# An antibody Fv against a DUF1858 domain

A lone tryptophan sits near the end of a helix in the target, a DUF1858 domain-containing protein from Bacilli. Together with the following loop and another helical stretch, it forms the site that an antibody Fv is modelled to recognize. All structures and binding outcomes here are computational estimates, and none has been measured.

Target: MDNVIDFTVPVFKVLEKFPEIKPLLVKAGFKPLTDPKMLNSVGRLVSLNQGAKKINVKPNDLAKQLEWNGYEVKGVTEA

Starting design: VH: QVQLVQSGAEVKKPGASVKVSCKAFGYTFTSYNMHWVRQAPGQGLEWVGWIRPKNGKANYAQKFQGRVTMTRDTSISTAYMELSRLRSDDTAVYYCARSKRRFQTLDIWGQGTMVTVSS VL: DIQMTQSPSSVSASVGDRVTIACRASESTGGFLNWYQQRPGKAPQLLIYAASNLHSGVPSRFSGSGSGTDFTLTINSLQPEDFATYYCQQNFIVPRTFGGGTKLEIK

Here is the predicted structure of the unmutated complex.
């Protein structure tokens, strides 16, 4: 399995593939992910790009944190 | 056989630089990250930084920022760590270690390179 | 940075003993805590990853537990080859940081 995180797919699908990054996302400001109900509802509708904007986190800053932890990223919408 | 083979021991004076090499065998060099960890005599382990061989991006512990440079040559599956402005407290064994693709664990370590800094 | 504190710094034990080694993080590691074994004169070797998972080839007498900030390495029925120094390491955020080590000595 490759370690590429796609910022364009729903957060739920990202965490299905990479459950270990959930604590990293929570530390970055994605606190709603600590609630399974939010993950199963909102997490199925929004991408990391969209979710980051909702919590006032630049998608590029989140991408850098993931890259610093050894992941590759794709589909990041901020320039 | 997956292994990392490091360059030989170095003796340096304070103020000099040292460049340690780490050649990878038995796996796809660009598919894993490479970390550098040092151990002063009789002391514990200290993370220096890491490089992604695929694109050459590196990250360093704040303590070493400005003095360490990590590079690689993918054509010969080799990673390098250069430490400049050496001081006596840089005397240590320097290890390269590969991080696993997922979970980023240090699963294969080189044999270590002793760097001695003495005046 | 996440600082890692190990205790004890050393322990004397006999073959057959059960030993526990503690590791505490200054903040949550998200469960991403590794254990390494280092025999004298050798490079460290991965023992346990993600708090409780044994690396390939590691004997079942080794186990890891804990979450958040508090972690334990347990060695059941010590063998002669287990006398070494053990390090915990968080791999949750960069920079990666190690505990100070625990030297396990034969009594």
């Amino acid at each position: 399995m490759d370690n590429v995180i796609d910022f364009t797919v729903p957060v739920f699908k990202v965490l299905e593939k990479f459950p270990e990054i959930k604590p990293l996302l929570v530390k970055a400001g994605f606190k709603p992910l600590t609630d399974p109900k939010m993950l199963n509802s909102v997490g199925r509708l929004v991408s990391l790009n969209q979710g980051a904007k909702k919590i006032n986190v630049k998608p590029n800053d989140l991408a850098k944190q993931l890259e610093w932890n050894g992941y590759e990223v794709k589909g990041v919408t901020e320039a | 056989q997956v292994q990392l083979v490091q360059s030989g021991a170095e003796v340096k004076k304070p103020g000099a630089s040292v460049k340690v090499s780490c050649k990878a065998f038995g796996y796809t060099f660009t598919s894993y990250n490479m970390h550098w960890v040092r151990q002063a005599p009789g002391q514990g382990l200290e993370w220096v930084g890491w490089i992604r061989p695929k694109n050459g991006k590196a990250n360093y512990a704040q303590k070493f920022q400005g003095r360490v440079t990590m590079t690689r040559d993918t054509s010969i599956s080799t990673a390098y760590m250069e430490l400049s402005r050496l001081r006596s407290d840089d005397t240590a064994v320097y290890y390269c270690a590969r991080s696993k693709r997922r979970f980023q664990t240090l699963d294969i370590w080189g044999q270590g390179t002793m760097v001695t800094v003495s005046s | 940075d996440i600082q890692m504190t190990q205790s004890p710094s050393s322990v004397s034990a006999s073959v057959g003993d059960r030993v526990t080694i503690a590791c505490r993080a200054s903040e949550s590691t998200g469960g991403f805590l590794n254990w390494y074994q280092q025999r004298p004169g050798k490079a460290p070797q991965l023992l346990i990853y993600a708090a409780s998972n044994l690396h390939s080839g590691v004997p079942s007498r080794f186990s890891g537990s804990g979450s958040g900030t508090d972690f334990t390495l347990t060695i059941n029925s010590l063998q002669p080859e287990d006398f070494a120094t053990y390090y915990c390491q968080q791999n949750f955020i960069v920079p990666r940081t190690f505990g100070g080590g625990t030297k396990l000595e034969i009594k």

Numbering is sequential along each chain. Antibody residues carry the prefix VH or VL, and the rest belong to the target.

At the start, VH Trp50, VH Asn59 and VL Val94 surround Trp68. Basic side chains from VH pair with Asp2, Glu20, Glu67 and Glu72, while VL Phe92 covers Pro23, Leu24 and Lys27. Each mutant is made from, and compared with, the best design so far, called the working design.

## The CDR3 loops and their neighbours

Incorporating VL Ile93Gln and VL Val94Pro is predicted to leave affinity about the same. In CDR-L3, the glutamine keeps the contact with Lys27 and adds a hydrogen bond, while proline replaces valine against Trp68. A salt bridge to Lys27 and hydrogen bonds to Trp68 and Asn69 disappear elsewhere, perhaps offsetting the gain. Neither mutation is kept.

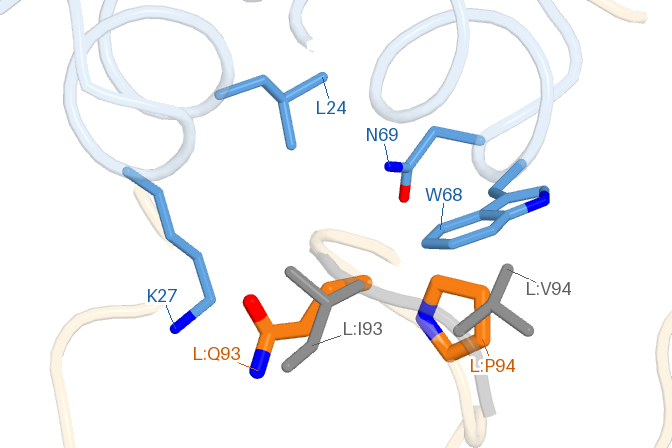
VL Ile93Gln and VL Val94Pro near Lys27 and Trp68, with old side chains gray, new ones orange and target residues blue. Only one of the repeated predictions is pictured each time, with dashes for its possible hydrogen bonds; the text follows the consensus of the predictions, so the two can differ.

VH Gln104Asn with VH Thr105Ile seems, in the model, to diminish affinity. The original CDR-H3 glutamine rests against Asn69 and Gly70, and the threonine has no stable contact. The mutant cannot be placed reliably, so contacts do not explain the decline.

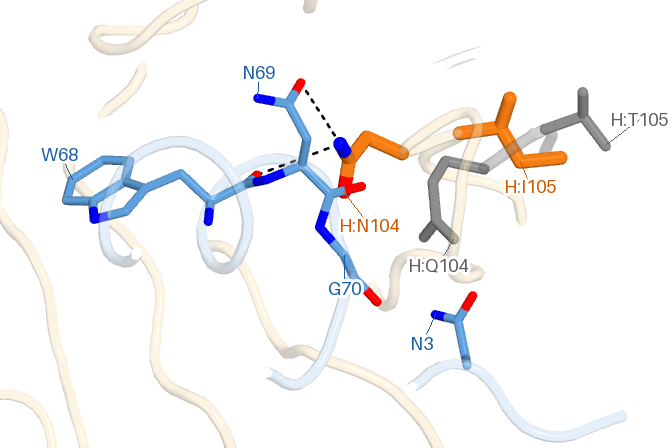
VH Gln104Asn and VH Thr105Ile beside Trp68, Asn69 and Gly70.

For the mutant with VH Arg102Tyr, VH Phe103Asn and VL Ile93Gln, predicted affinity declines steeply. The arginine normally pairs with Glu20 and hydrogen-bonds to the Lys17 backbone, while the phenylalanine lies against Glu20 and the isoleucine against Lys27. The new arrangement is uncertain, but lost charge pairing plausibly contributes.

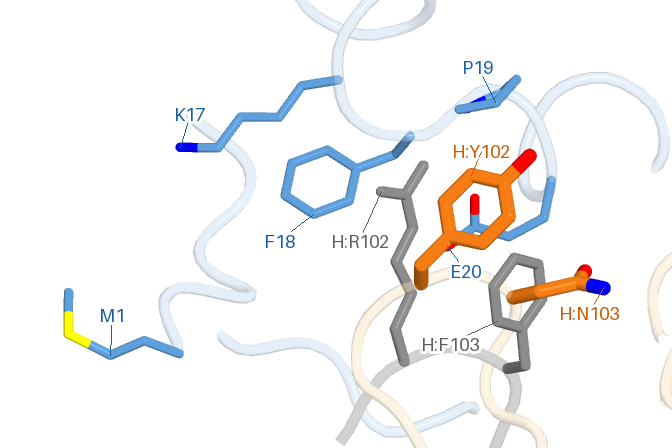
VH Arg102Tyr and VH Phe103Asn with Lys17, Phe18 and Glu20.

With VH Lys57Arg, VH Gln104Leu and VL Gly30Val, the modelled grip is hardly tighter or looser than before. Arginine preserves the salt bridge to Glu67, and leucine takes glutamine's place against Asn69 and Gly70. Valine reaches Pro23, which glycine only grazes. The starting design stays in place.

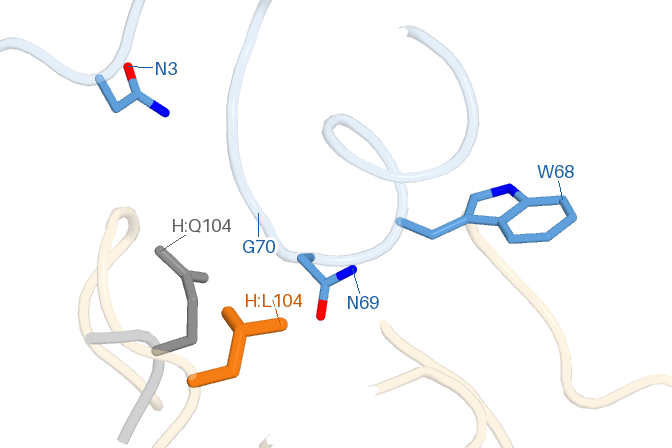
VH Gln104Leu beside Trp68, Asn69 and Gly70.

Incorporating VH Phe103Leu and VL Ile93Arg is expected to reduce affinity. One removes an aromatic ring from Glu20, and the other puts a positive charge where isoleucine meets Lys27. Either could be unfavorable, but there is no dependable model of this complex.

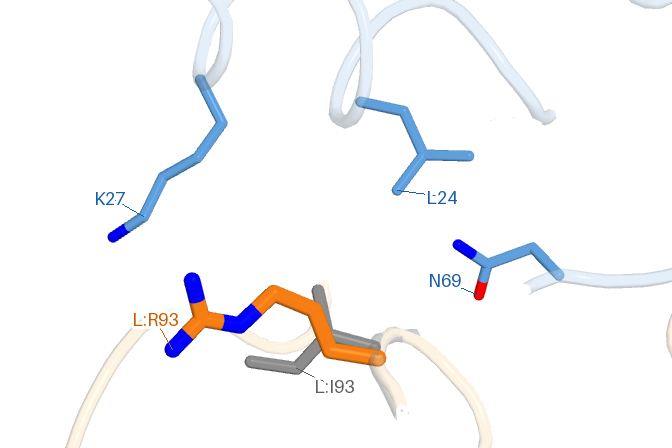
VL Ile93Arg with Leu24, Lys27 and Asn69.

Combining VH Arg101Glu, VH Arg102Tyr and VL Arg96Lys seems to diminish computed affinity greatly. The two VH arginines form salt bridges with Asp2 and Glu20, and the VL arginine hydrogen-bonds to Asn69. The new contacts are unresolved, though so much lost positive charge may suit this acidic surface poorly.

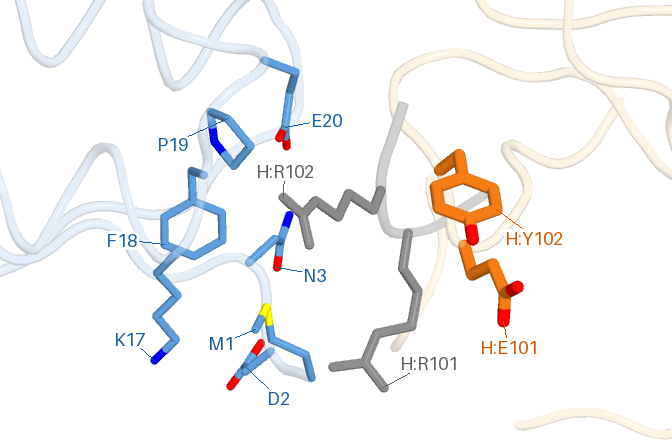
VH Arg101Glu and VH Arg102Tyr, superimposed on the working design's pose, near Asp2, Lys17 and Glu20.

For the mutant with VH Gln104Asn, VL Phe32Ile and VL Ile93Arg, predicted affinity declines. The original residues touch Asn69 and Gly70, Glu20, and Lys27, respectively. With three patches altered and no trustworthy structure, the cause remains open.

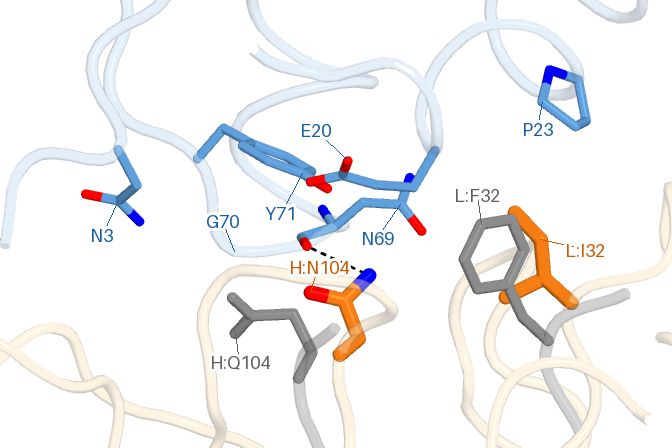
VH Gln104Asn and VL Phe32Ile with Glu20, Pro23, Asn69 and Gly70.

## The Leu24 patch and the amino terminus

With VH Arg52Tyr and VL Phe92Trp, the predicted grip is looser than before. Tyrosine gives up the CDR-H2 arginine's hydrogen bonds to the Gly70 and Tyr71 backbone and merely brushes Glu72. Tryptophan covers Pro23, Leu24 and Lys27 as phenylalanine does, although VL Ile93 leaves Lys27. The missing backbone bonds are a plausible cost.

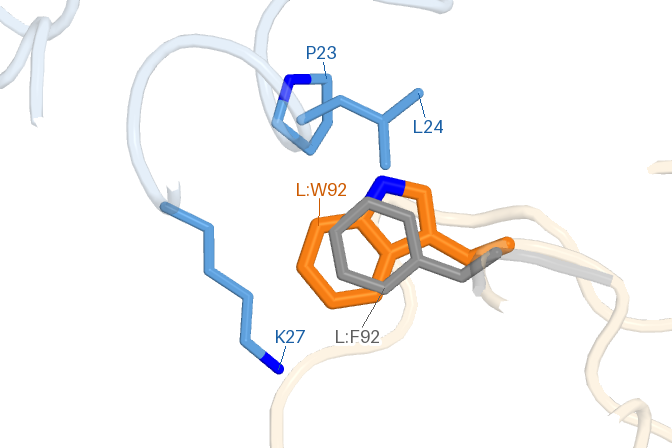
VL Phe92Trp with Pro23, Leu24 and Lys27.

Incorporating VH Arg101Pro, VL Gly31Thr and VL Arg96Tyr is predicted to boost affinity. Proline trades polar bonds to Met1 and Asp2 for contact with Asn3. Tyrosine loses the hydrogen bond to Asn69, and threonine, like the glycine, makes no lasting contact.

The gains appear elsewhere: VL Phe32 reaches Leu24, and the VL Phe92 backbone bonds to Asn69. Proline restricts backbone motion, as does replacing glycine, so better-shaped loops may be responsible. All three mutations enter the working design.

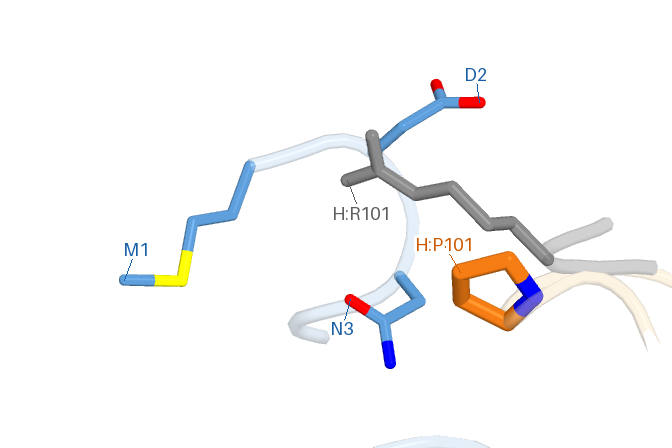
VH Arg101Pro beside Met1, Asp2 and Asn3.

VH Phe103Trp with VL Phe32Leu seems to diminish modelled affinity. Tryptophan still lies against Glu20, but leucine in CDR-L1 loses the phenylalanine's contacts with both Glu20 and Leu24. A broad, flat ring may span these residues better than a branched side chain.

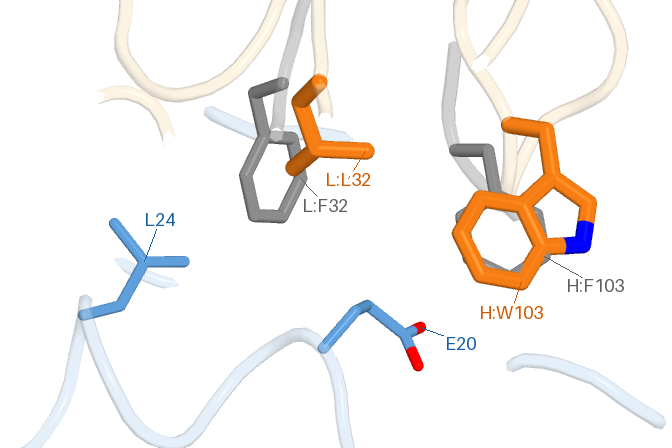
VL Phe32Leu and VH Phe103Trp with Glu20 and Leu24.

For the mutant with VH Arg52Lys and VL Phe92Asn, computed affinity declines sharply. Lysine keeps the backbone bond to Gly70 but drops the one to Tyr71. The small, polar asparagine largely uncovers Pro23, Leu24 and Lys27, and the backbone bond to Asn69 goes too. Losses of nonpolar burial and hydrogen bonding may both count.

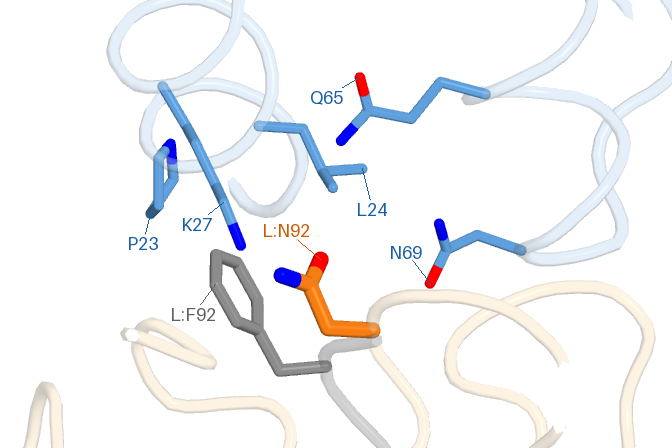
VL Phe92Asn with Pro23, Leu24, Lys27 and Asn69.

## The loop after Trp68

With VH Gln104Asn and VL Gly30Ala, the predicted grip is tighter than before. The shorter amide stays against Asn69 and Gly70, and alanine's methyl group meets Pro23. VH Asn33 now bonds to the Gly70 backbone, while VH Arg52 adds the Glu67 backbone and a salt bridge to Glu72. Two contacts with Lys27 and a bond to the Trp68 backbone are lost.

VH may be seating more closely on the loop. The same asparagine appears in two earlier, less favorable mutants, however, so it cannot be credited alone. Both mutations are carried forward.

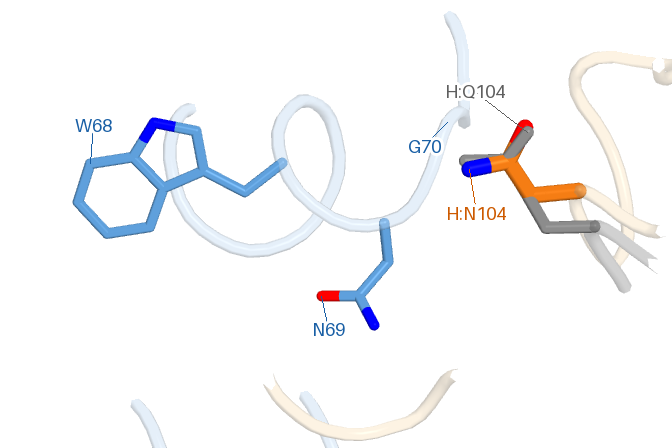
VH Gln104Asn beside Trp68, Asn69 and Gly70.

Incorporating VH Arg52Ile and VH Pro101His is expected to reduce affinity. Isoleucine replaces none of the arginine's three backbone bonds or its salt bridge. The proline, by now lying against Tyr71 and Glu72, shares a main-chain hydrogen bond with Tyr71. Histidine exchanges that for a bond to Glu72, apparently too little compensation.

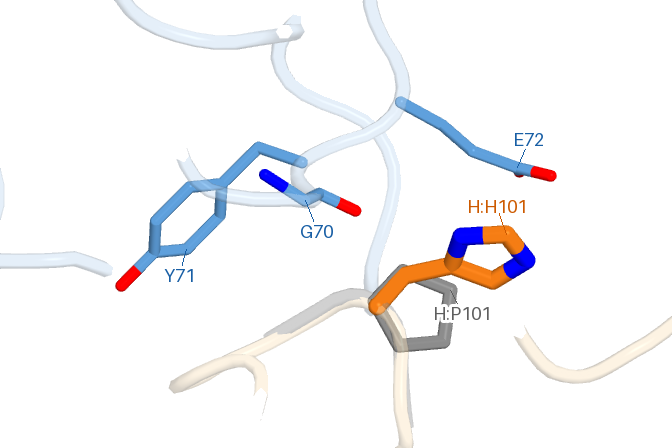
VH Pro101His with Gly70, Tyr71 and Glu72.

## Glu20 and the surrounding surface

Combining VH Ser31Asn, VH Ala58Thr and VH Phe103Leu seems to diminish predicted affinity. The first two positions have no stable contact before or after, and leucine retains both the Glu20 contact and the backbone bond to Tyr71. The cost may be indirect, since VH Pro101 leaves Glu72 and VL Phe92 loses its bond to Lys27.

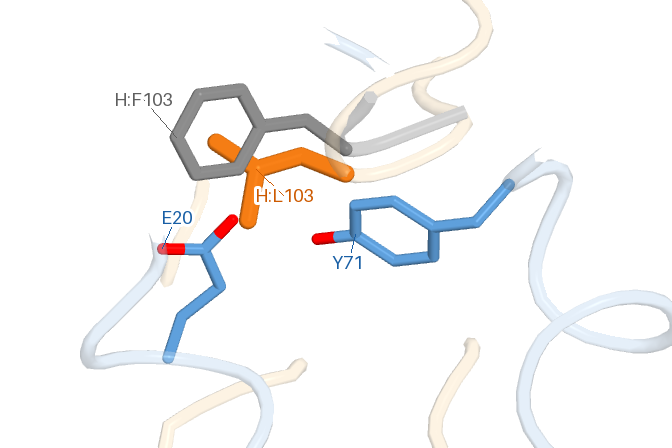
VH Phe103Leu with Glu20 and Tyr71.

For the mutant with VH Arg102Phe, VH Phe103Lys and VH Asn104Tyr, modelled affinity declines greatly. This stretch of CDR-H3 normally links Lys17, Phe18 and Glu20 to Asn69, Gly70 and Tyr71. No convincing placement emerges, but phenylalanine cannot form the arginine's salt bridge, and tyrosine may crowd the loop.

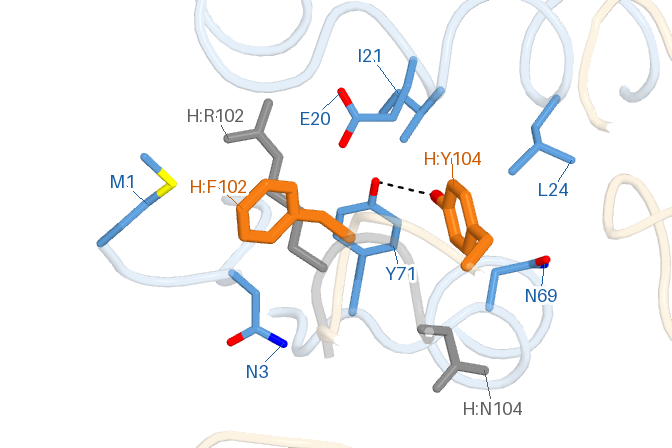
VH Arg102Phe and VH Asn104Tyr with Glu20, Asn69 and Tyr71.

With VH Trp50Asn, VH Phe103Met and VL Ile93Trp, the computed grip is looser than before. Asparagine only skims Trp68, where tryptophan covers both it and Gly70, and methionine loses the contacts with Glu20 and Tyr71. The new VL tryptophan extends isoleucine's slight touch on Lys27 to Leu24, Ala28 and Gln65. Added surface there apparently fails to repay the losses on the VH side.

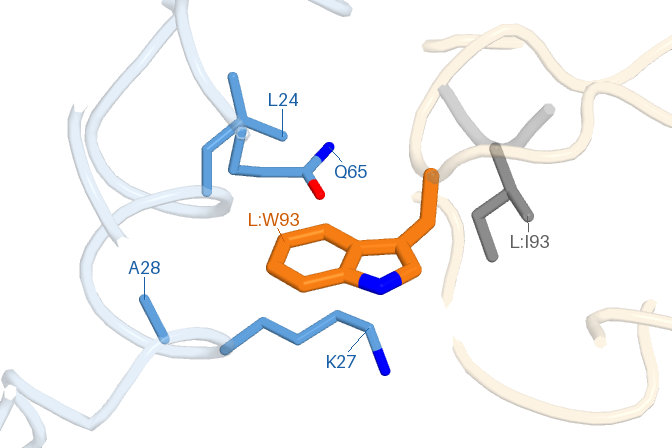
VL Ile93Trp with Leu24, Lys27, Ala28 and Gln65.

Incorporating VH Ser31Asn and VH Phe103Leu is predicted to reduce affinity greatly. The asparagine again makes no steady contact, and leucine keeps Glu20 but loses the bond to Tyr71. VH Asn33 releases Gly70, and VH Arg52 drops its bonds to Glu67 and Glu72. The same pair fares less badly alongside VH Ala58Thr, which may therefore cushion the loss indirectly.

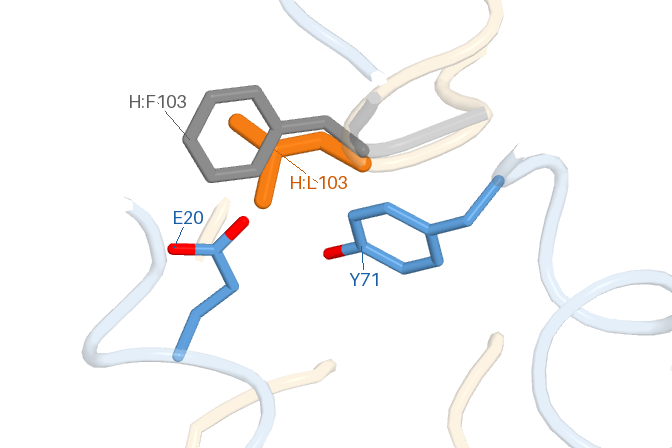
VH Phe103Leu beside Glu20 and Tyr71.

Combining VH Arg102Ser, VH Asn104Tyr and VL Phe92Leu seems to diminish computed affinity severely. Serine cannot pair with Glu20 as arginine does, tyrosine adds bulk at Asn69 and Gly70, and leucine removes the ring over Leu24. These are possible causes only, because the mutant's position is uncertain.

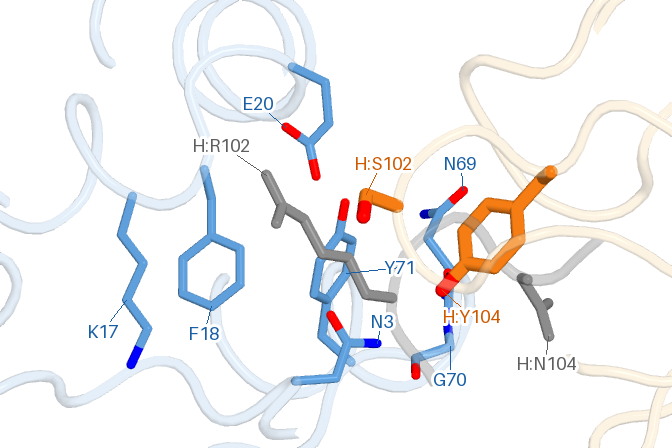
VH Arg102Ser and VH Asn104Tyr with Lys17, Glu20, Asn69 and Gly70.

## The whole interface

The best design overall carries VH Arg101Pro, VH Gln104Asn, VL Gly30Ala, VL Gly31Thr and VL Arg96Tyr. Its interface is modelled confidently, and it is predicted to bind far better than the starting design.

Final design: VH: QVQLVQSGAEVKKPGASVKVSCKAFGYTFTSYNMHWVRQAPGQGLEWVGWIRPKNGKANYAQKFQGRVTMTRDTSISTAYMELSRLRSDDTAVYYCARSKPRFNTLDIWGQGTMVTVSS VL: DIQMTQSPSSVSASVGDRVTIACRASESTATFLNWYQQRPGKAPQLLIYAASNLHSGVPSRFSGSGSGTDFTLTINSLQPEDFATYYCQQNFIVPYTFGGGTKLEIK

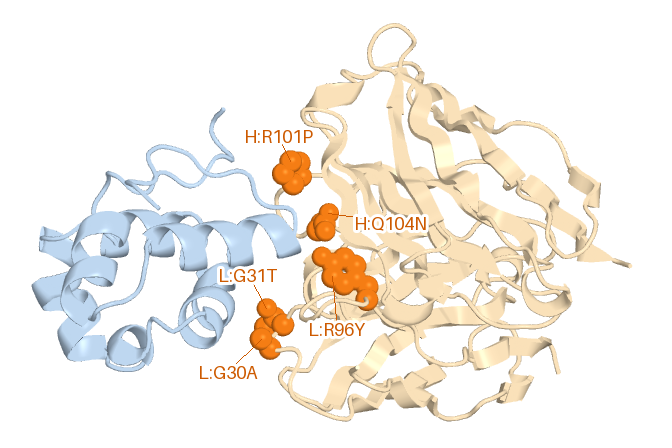
The final complex, with the target pale blue, the antibody pale orange and side chains that differ from the start as orange spheres.

The predictions favor a binder that hydrogen-bonds to the target backbone from Glu67 to Tyr71 and meets the nearby acids with positive charge. Arginine at VH 52 does both, supported by VH Asn33 at Gly70 and VH Lys54 at Glu72. Arginine at VH 102 serves Glu20, and every mutant that replaces it fares far worse.

They also favor aromatic cover: VH Trp50 on Trp68, and phenylalanines at VH 103, VL 32 and VL 92 along the helix from Glu20 to Lys27. The preferred combination adds compact residues, with proline at VH 101, asparagine at VH 104 and alanine at VL 30, plus a tyrosine at VL 96 that bonds to the Trp68 backbone in the final model.

Changes to avoid include removing either key arginine, shrinking the aromatic residues, and placing tyrosine at VH 104 or arginine at VL 93. Because the mutations come in groups, these preferences are inferences about individual positions, and any new contact has to be weighed against what is lost elsewhere.